Side-Chain Preferences of an Antibody Fv Modelled Against a Clostridial Copper Chaperone

A helical methionine, flanked by acidic and amide side chains, was the most distinctive residue of the site examined here. The target was a copper chaperone from Clostridia, possibly a single domain of it, and the binder was an antibody Fv. All structures and outcomes were computed rather than measured, with each shift in binding reflecting how a structure prediction model rated that variant's interface.

Target sequence: MKISIKINNLNKSTDVTTIRNILTNEEGIVACEISKAKKEVQIVYDNLTISSEDIINLIEMAGYMIES

Starting Fv: VH: QVQLVQSGAEVKKPGSSVKVSCKASGYTFGGSFVSWVRQAPGQGLEYLGYIQPNVGYTNYNDKFKGRVTITADKSTSTAYMELSSLRSEDTAVYYCARHTVLPSAGYIMVWGQGTMVTVSS VL: DVVMTQSPLSLPVTLGQPASISCRSSQSLVNVLGKNYLYWFQQRPGQSPRRLIYKGSNLASGVPDRFSGSGSGTDFTLKISRVEAEDVGVYYCMQMRQLPHTFGQGTKLEIK

Binder residues are marked HC (heavy chain) or LC (light chain), and unmarked residues belong to the target. Numbering is sequential along each chain. Each variant was built on and compared with the current lead, initially the starting Fv.

The first variant combined HC S104N, LC N31Y and LC K55Y. The serine had hydrogen-bonded to D54 and the asparagine to E60, while the lysine had grazed N57. Together the changes were predicted to make the Fv bind far worse. No reliable pose emerged, so the cause could not be traced.

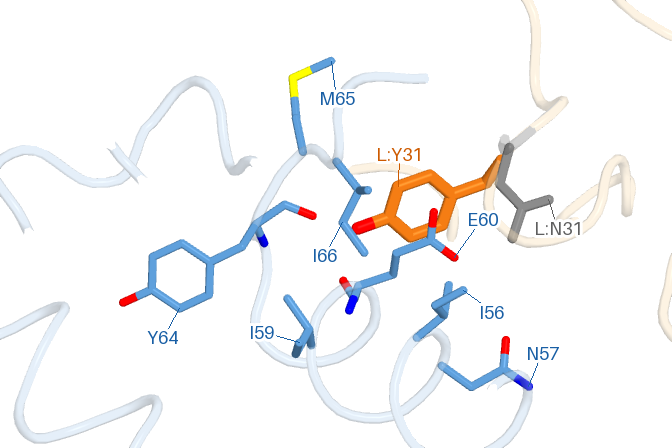
LC N31Y laid onto the earlier design's pose near N57, E60 and I66, with the old side chain gray, the new one orange and target residues blue. The close-ups each come from a single predicted structure, whose polar contacts are dashed; only those that persist from model to model count as bonds in the text.

HC L102Y, LC L33F and LC Y37G came next. The HC leucine had rested against D54 and L58, the LC leucine against E53 and I56, and the tyrosine had hydrogen-bonded to N57 and E60. Grafting these onto the current lead loosened its modelled grip. The complex was too uncertain to show whether the larger rings or the glycine were responsible.

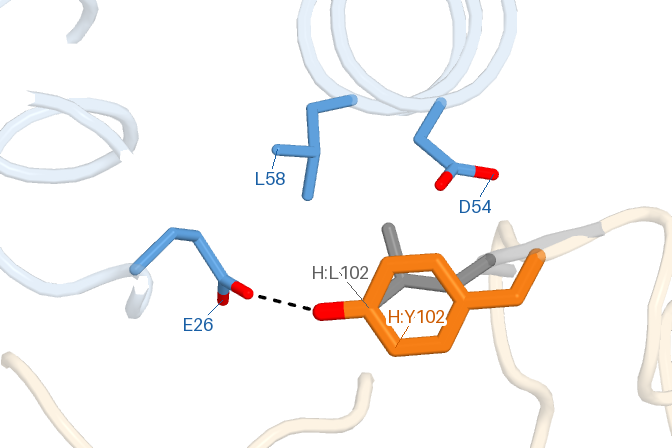
HC L102Y beside E26, D54 and L58.

HC V101T altered a CDR-H3 valine that lay against L58 and M61. Predicted binding went down, and no dependable pose was obtained. Because threonine has nearly the shape of valine but exchanges a methyl for a hydroxyl, the loss suggested that this hydrophobic patch disfavored a polar group.

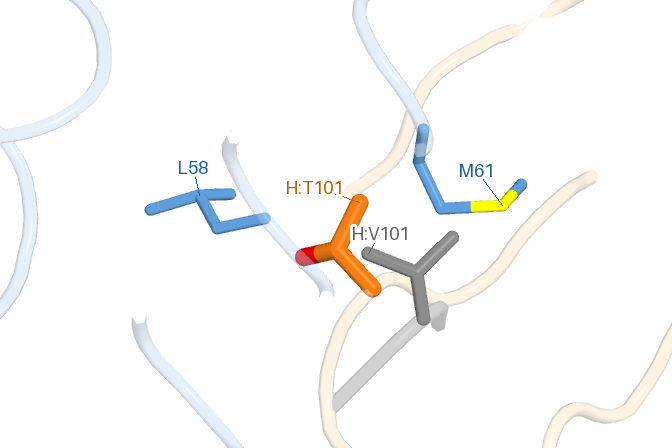
HC V101T beside L58 and M61.

HC T28I, HC N54S and HC Y57H were introduced together. The threonine had no steady contact, the asparagine had brushed N25, and the tyrosine had covered T18, I22 and A62, hydrogen-bonding to the A62 backbone. The prediction read as a probable gain in affinity, and this variant became the current lead. HC S54 hydrogen-bonded to N25, HC H57 stayed against T18 and I22, and HC Y107 gained a bond to N57. The new polar contacts may have outweighed the loss at A62, although no change was tested separately.

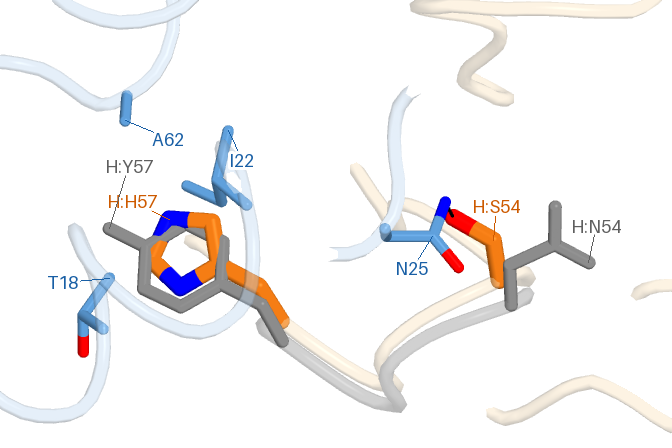
HC Y57H and HC N54S with T18, I22, N25 and A62.

The next variant carried HC H57M, HC Y107Q and LC H101S, replacing the histidine against T18 and I22, the tyrosine bonded to N57 and a histidine at the edge of M61. It was computed to bind far worse. Each change removed an aromatic ring, but without a trustworthy pose the importance of that remained unclear.

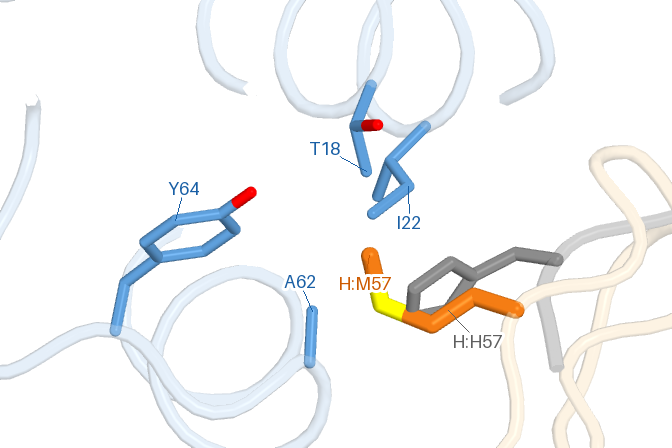
HC H57M among T18, I22, A62 and Y64.

LC K35N shortened a CDR-L1 residue that had only skimmed E53. Adding it to the current lead left the predicted grip unchanged, and it was not kept. The asparagine hydrogen-bonded to E53 while HC V55 lost contact with N21, possibly an even trade.

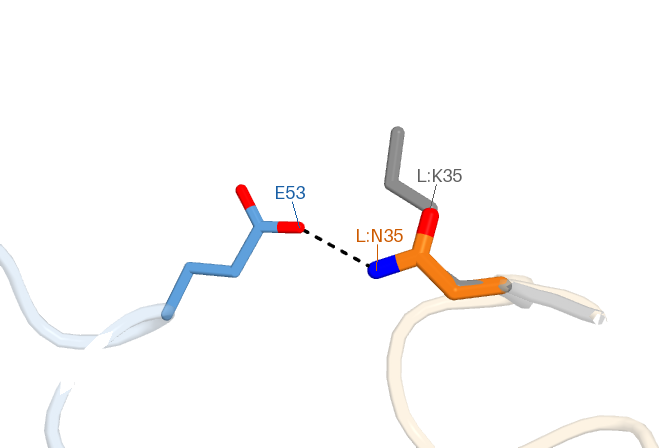
LC K35N beside E53.

HC S104D, LC R97Y and LC L99F replaced the serine bonded to D54, an arginine salt-bridged to E60 and a leucine resting on G63. Predicted binding fell sharply, and the Fv could not be placed with confidence. Adding an acid and removing a base near an acidic helix was plausibly unfavorable, though the added bulk could also have contributed.

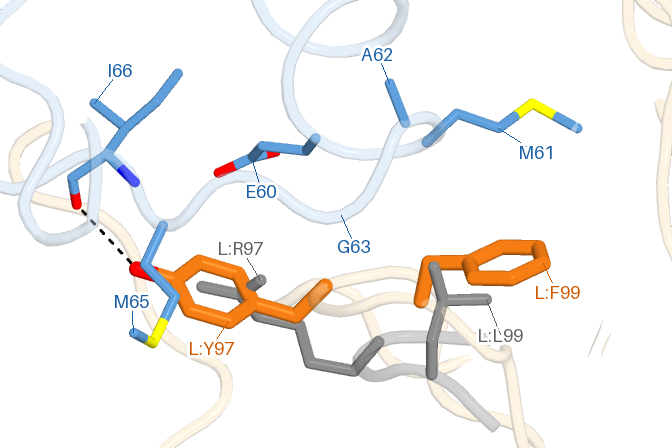
LC R97Y and LC L99F near E60, M61, G63 and M65.

HC P103K replaced a CDR-H3 proline lying against E53, D54 and N57. The model indicated a likely gain in affinity, and the variant became the current lead. The lysine formed a salt bridge with E53 and a backbone hydrogen bond to D54, while HC Y107 also reached E53. The benefit probably came from complementary charge and from the backbone NH that proline lacks.

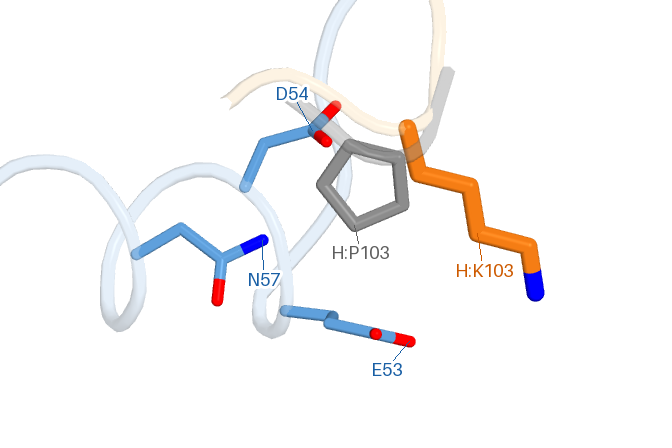
HC P103K with E53, D54 and N57.

HC F33L, HC V55T and LC R97V followed. In the current lead the phenylalanine met M61, the valine met N21 and N25, and the arginine lay against M65. The combination made the Fv bind far worse in the prediction. Both HC replacements kept their partners, but LC V97 made no steady contact and LC H101 left M61. Poorer enclosure of the methionine or loss of the arginine may have mattered, despite a new salt bridge from LC K55 to E53.

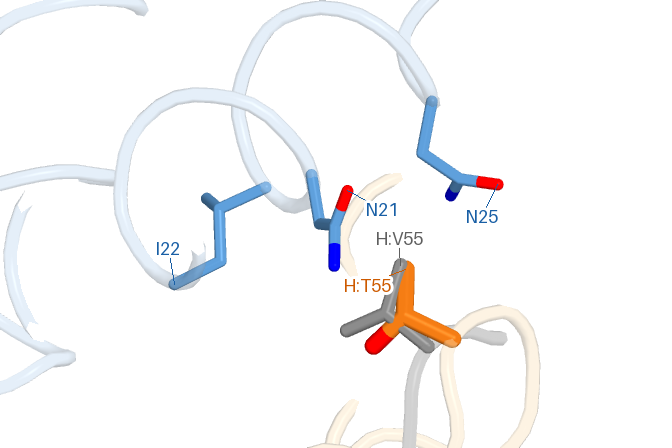
HC V55T beside N21, I22 and N25.

LC Y37S removed the tyrosine that hydrogen-bonded to N57 and E60. Placing it on the current lead left the modelled grip about the same, and it was not carried forward. The serine made no steady contact, while LC V32 gained one with I56. The tyrosine's bonds therefore appeared dispensable in this background.

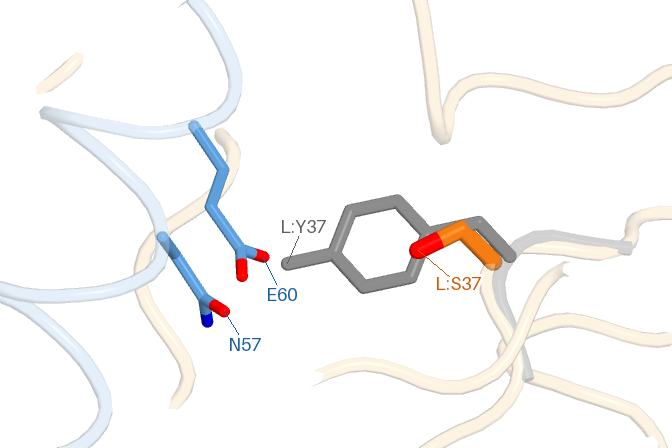
LC Y37S with N57 and E60.

HC Y50I, HC V101I and HC S104K were then combined. The tyrosine had contacted M61 and bonded to its backbone, the valine had met N57, L58 and M61, and the serine had bonded to D54. Computed binding stayed put, so the current lead stood. HC I101 preserved the hydrophobic contact and HC K104 formed a salt bridge with E27, but HC I50 scarcely reached M61 and HC K103 lost its bridge to E53. Gains and losses may have cancelled.

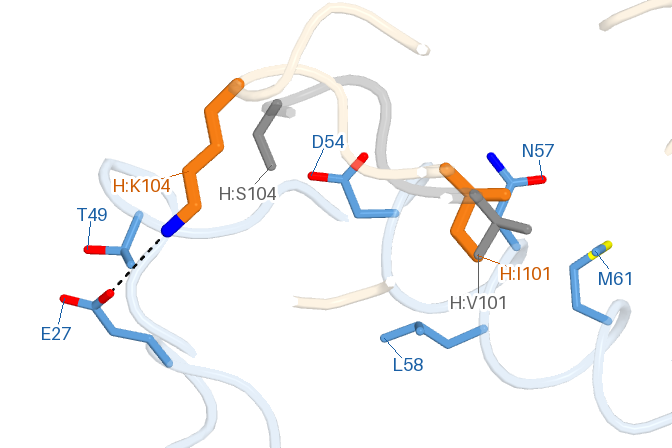
HC V101I and HC S104K near E27, D54, L58 and M61.

LC K35N was tried again, now alongside HC K103, with the LC lysine still marginally touching E53. The prediction suggested no real difference in affinity, and the change was set aside. The hydrogen bond to E53 reappeared, perhaps worth no more than the charge it replaced.

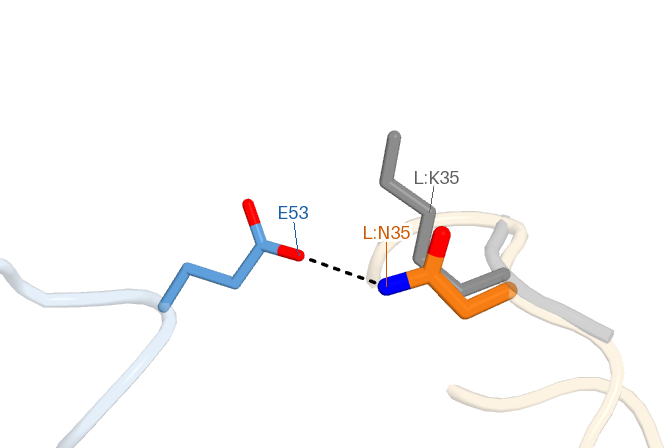
LC K35N and the target's E53.

Another variant joined HC Q52E and HC L102G to LC K35N. The glutamine had lightly touched I22 and E26, the leucine had covered D54 and L58, and the lysine had skimmed E53. This Fv was predicted to bind far worse. LC N35 again bonded to E53, but HC E52 had no steady contact, HC G102 only grazed D54, and HC V101 lost its backbone bond to N57. Lost packing, a more flexible loop and repulsion from E26 were all plausible causes.

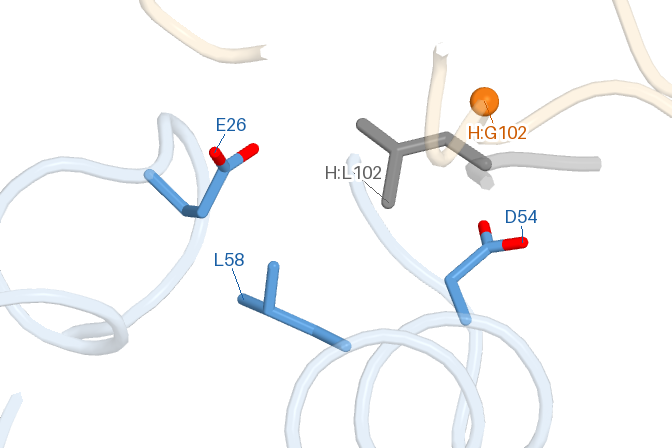
HC L102G near E26, D54 and L58.

HC F29K, HC S32E and HC Q52Y changed two CDR-H1 residues without steady target contacts and the glutamine bordering I22 and E26. Grafting them on improved the predicted grip, and all three entered the current lead. HC Y52 lay against I22 and hydrogen-bonded to its backbone, as well as to N25 and E26. HC K29 just reached T49, and HC E32 had no steady partner. The tyrosine, offering both a ring and a hydroxyl to a mixed surface, suggested an explanation, but its contribution was not isolated.

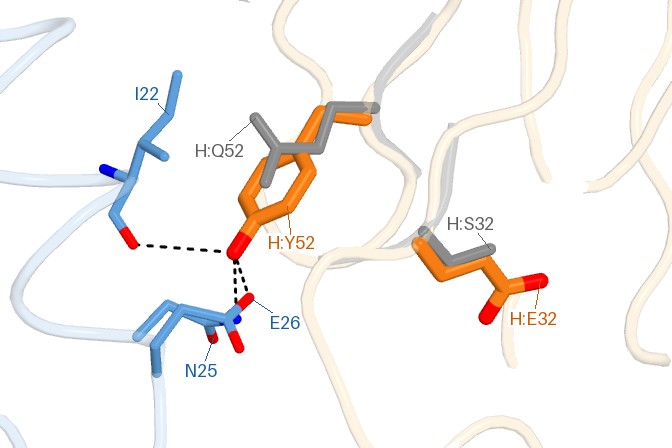
HC Q52Y and HC S32E with I22, N25 and E26.

HC G31D added a side chain to a glycine whose backbone hydrogen-bonded to E26. Modelled binding went down. The aspartate bonded to N25 but sat close to the like charge of E26, while HC Y52 and HC S54 lost their bonds to N25. Repulsion probably unsettled the local hydrogen-bond network.

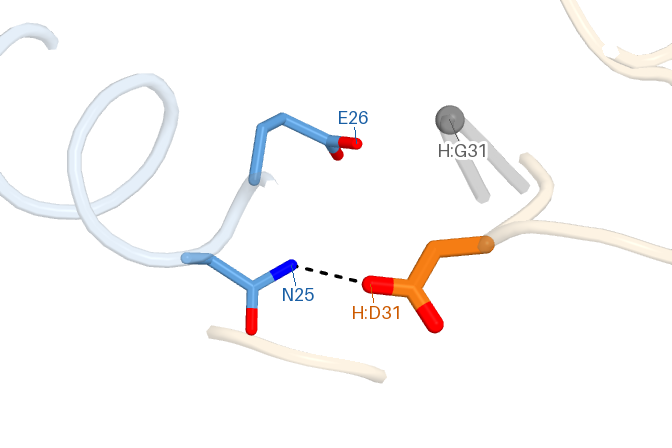
HC G31D near N25 and E26, with the old binder laid onto the new pose.

HC V101D, HC L102F and LC R97K replaced the valine against N57, L58 and M61, the leucine against D54 and L58, and the arginine paired with E60. The model pointed to a probable large loss in affinity. HC F102 spread across E26, I50, D54 and L58, but HC D101 had no steady contact, HC Y50 left M61, and LC K97 only brushed M65. A charge facing the hydrophobic patch was a likely contributor, consistent with HC V101T, though the changes could not be separated.

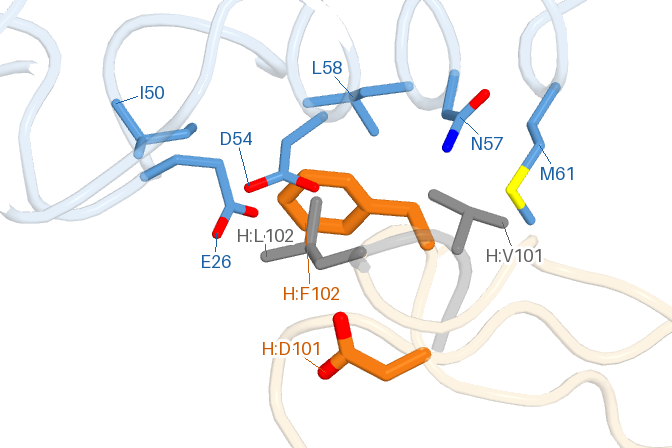
HC L102F and HC V101D among E26, I50, D54, N57, L58 and M61.

LC Y37N revisited the tyrosine bonded to N57 and E60. The Fv was predicted to bind no differently, and the current lead was retained. The asparagine kept only the E60 bond, suggesting, as serine had, that the ring was not essential.

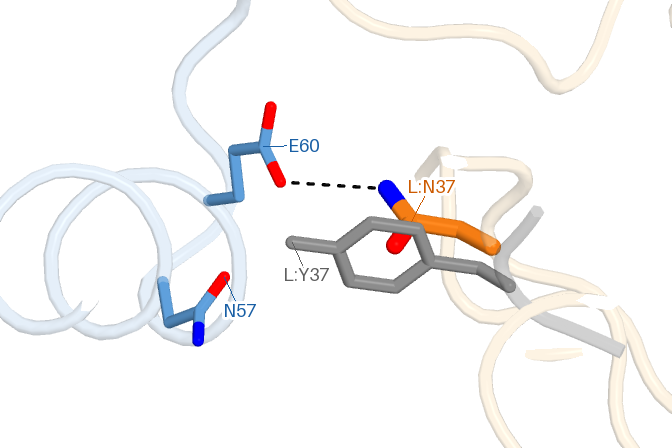
LC Y37N with N57 and E60.

The best design overall carried HC T28I, HC F29K, HC S32E, HC Q52Y, HC N54S, HC Y57H and HC P103K, with the LC unchanged. It was predicted to bind far better than the starting Fv, through a confidently modelled interface.

Final Fv: VH: QVQLVQSGAEVKKPGSSVKVSCKASGYIKGGEFVSWVRQAPGQGLEYLGYIYPSVGHTNYNDKFKGRVTITADKSTSTAYMELSSLRSEDTAVYYCARHTVLKSAGYIMVWGQGTMVTVSS VL: DVVMTQSPLSLPVTLGQPASISCRSSQSLVNVLGKNYLYWFQQRPGQSPRRLIYKGSNLASGVPDRFSGSGSGTDFTLKISRVEAEDVGVYYCMQMRQLPHTFGQGTKLEIK

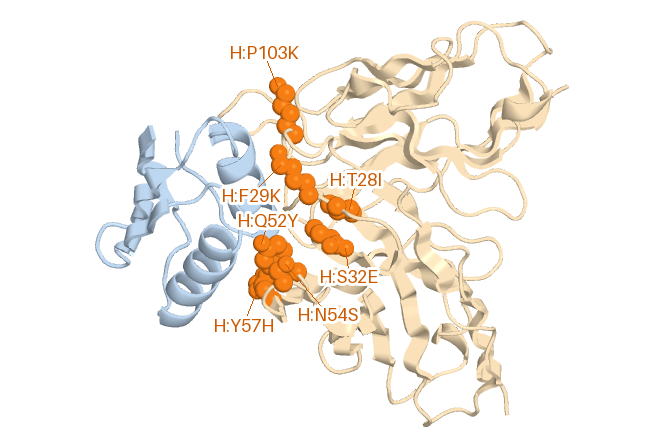
The whole final complex, with the target pale blue, the binder pale orange and side chains that differ from the start as orange spheres.

Taken together, the predictions favored a hydrophobic center around L58 and M61. HC F33, HC Y50, HC H99, LC M96 and LC H101 surrounded the methionine, and HC L102 covered L58. The clearest preference was for a nonpolar side chain at HC 101, where valine served, isoleucine was tolerated in combination and even threonine was costly.

Along the acidic face of that helix, the predictions favored positive charge and hydrogen-bond donors, most clearly lysine at HC 103 opposite E53. HC S104 at D54, HC Y107 at E53 and N57, and LC N31 and LC R97 at E60 fitted this pattern, although they were changed only in combinations. Around T18, I22, N25 and E26, the favored set was tyrosine at HC 52, serine at HC 54 and histidine at HC 57, again on the evidence of grouped changes. LC 35 and LC 37 accepted small polar replacements without benefit. The predictions argued against polarity at HC 101, an acid at HC 31 beside E26 and, less certainly, stripping side-chain bulk from the positions covering L58 and M61.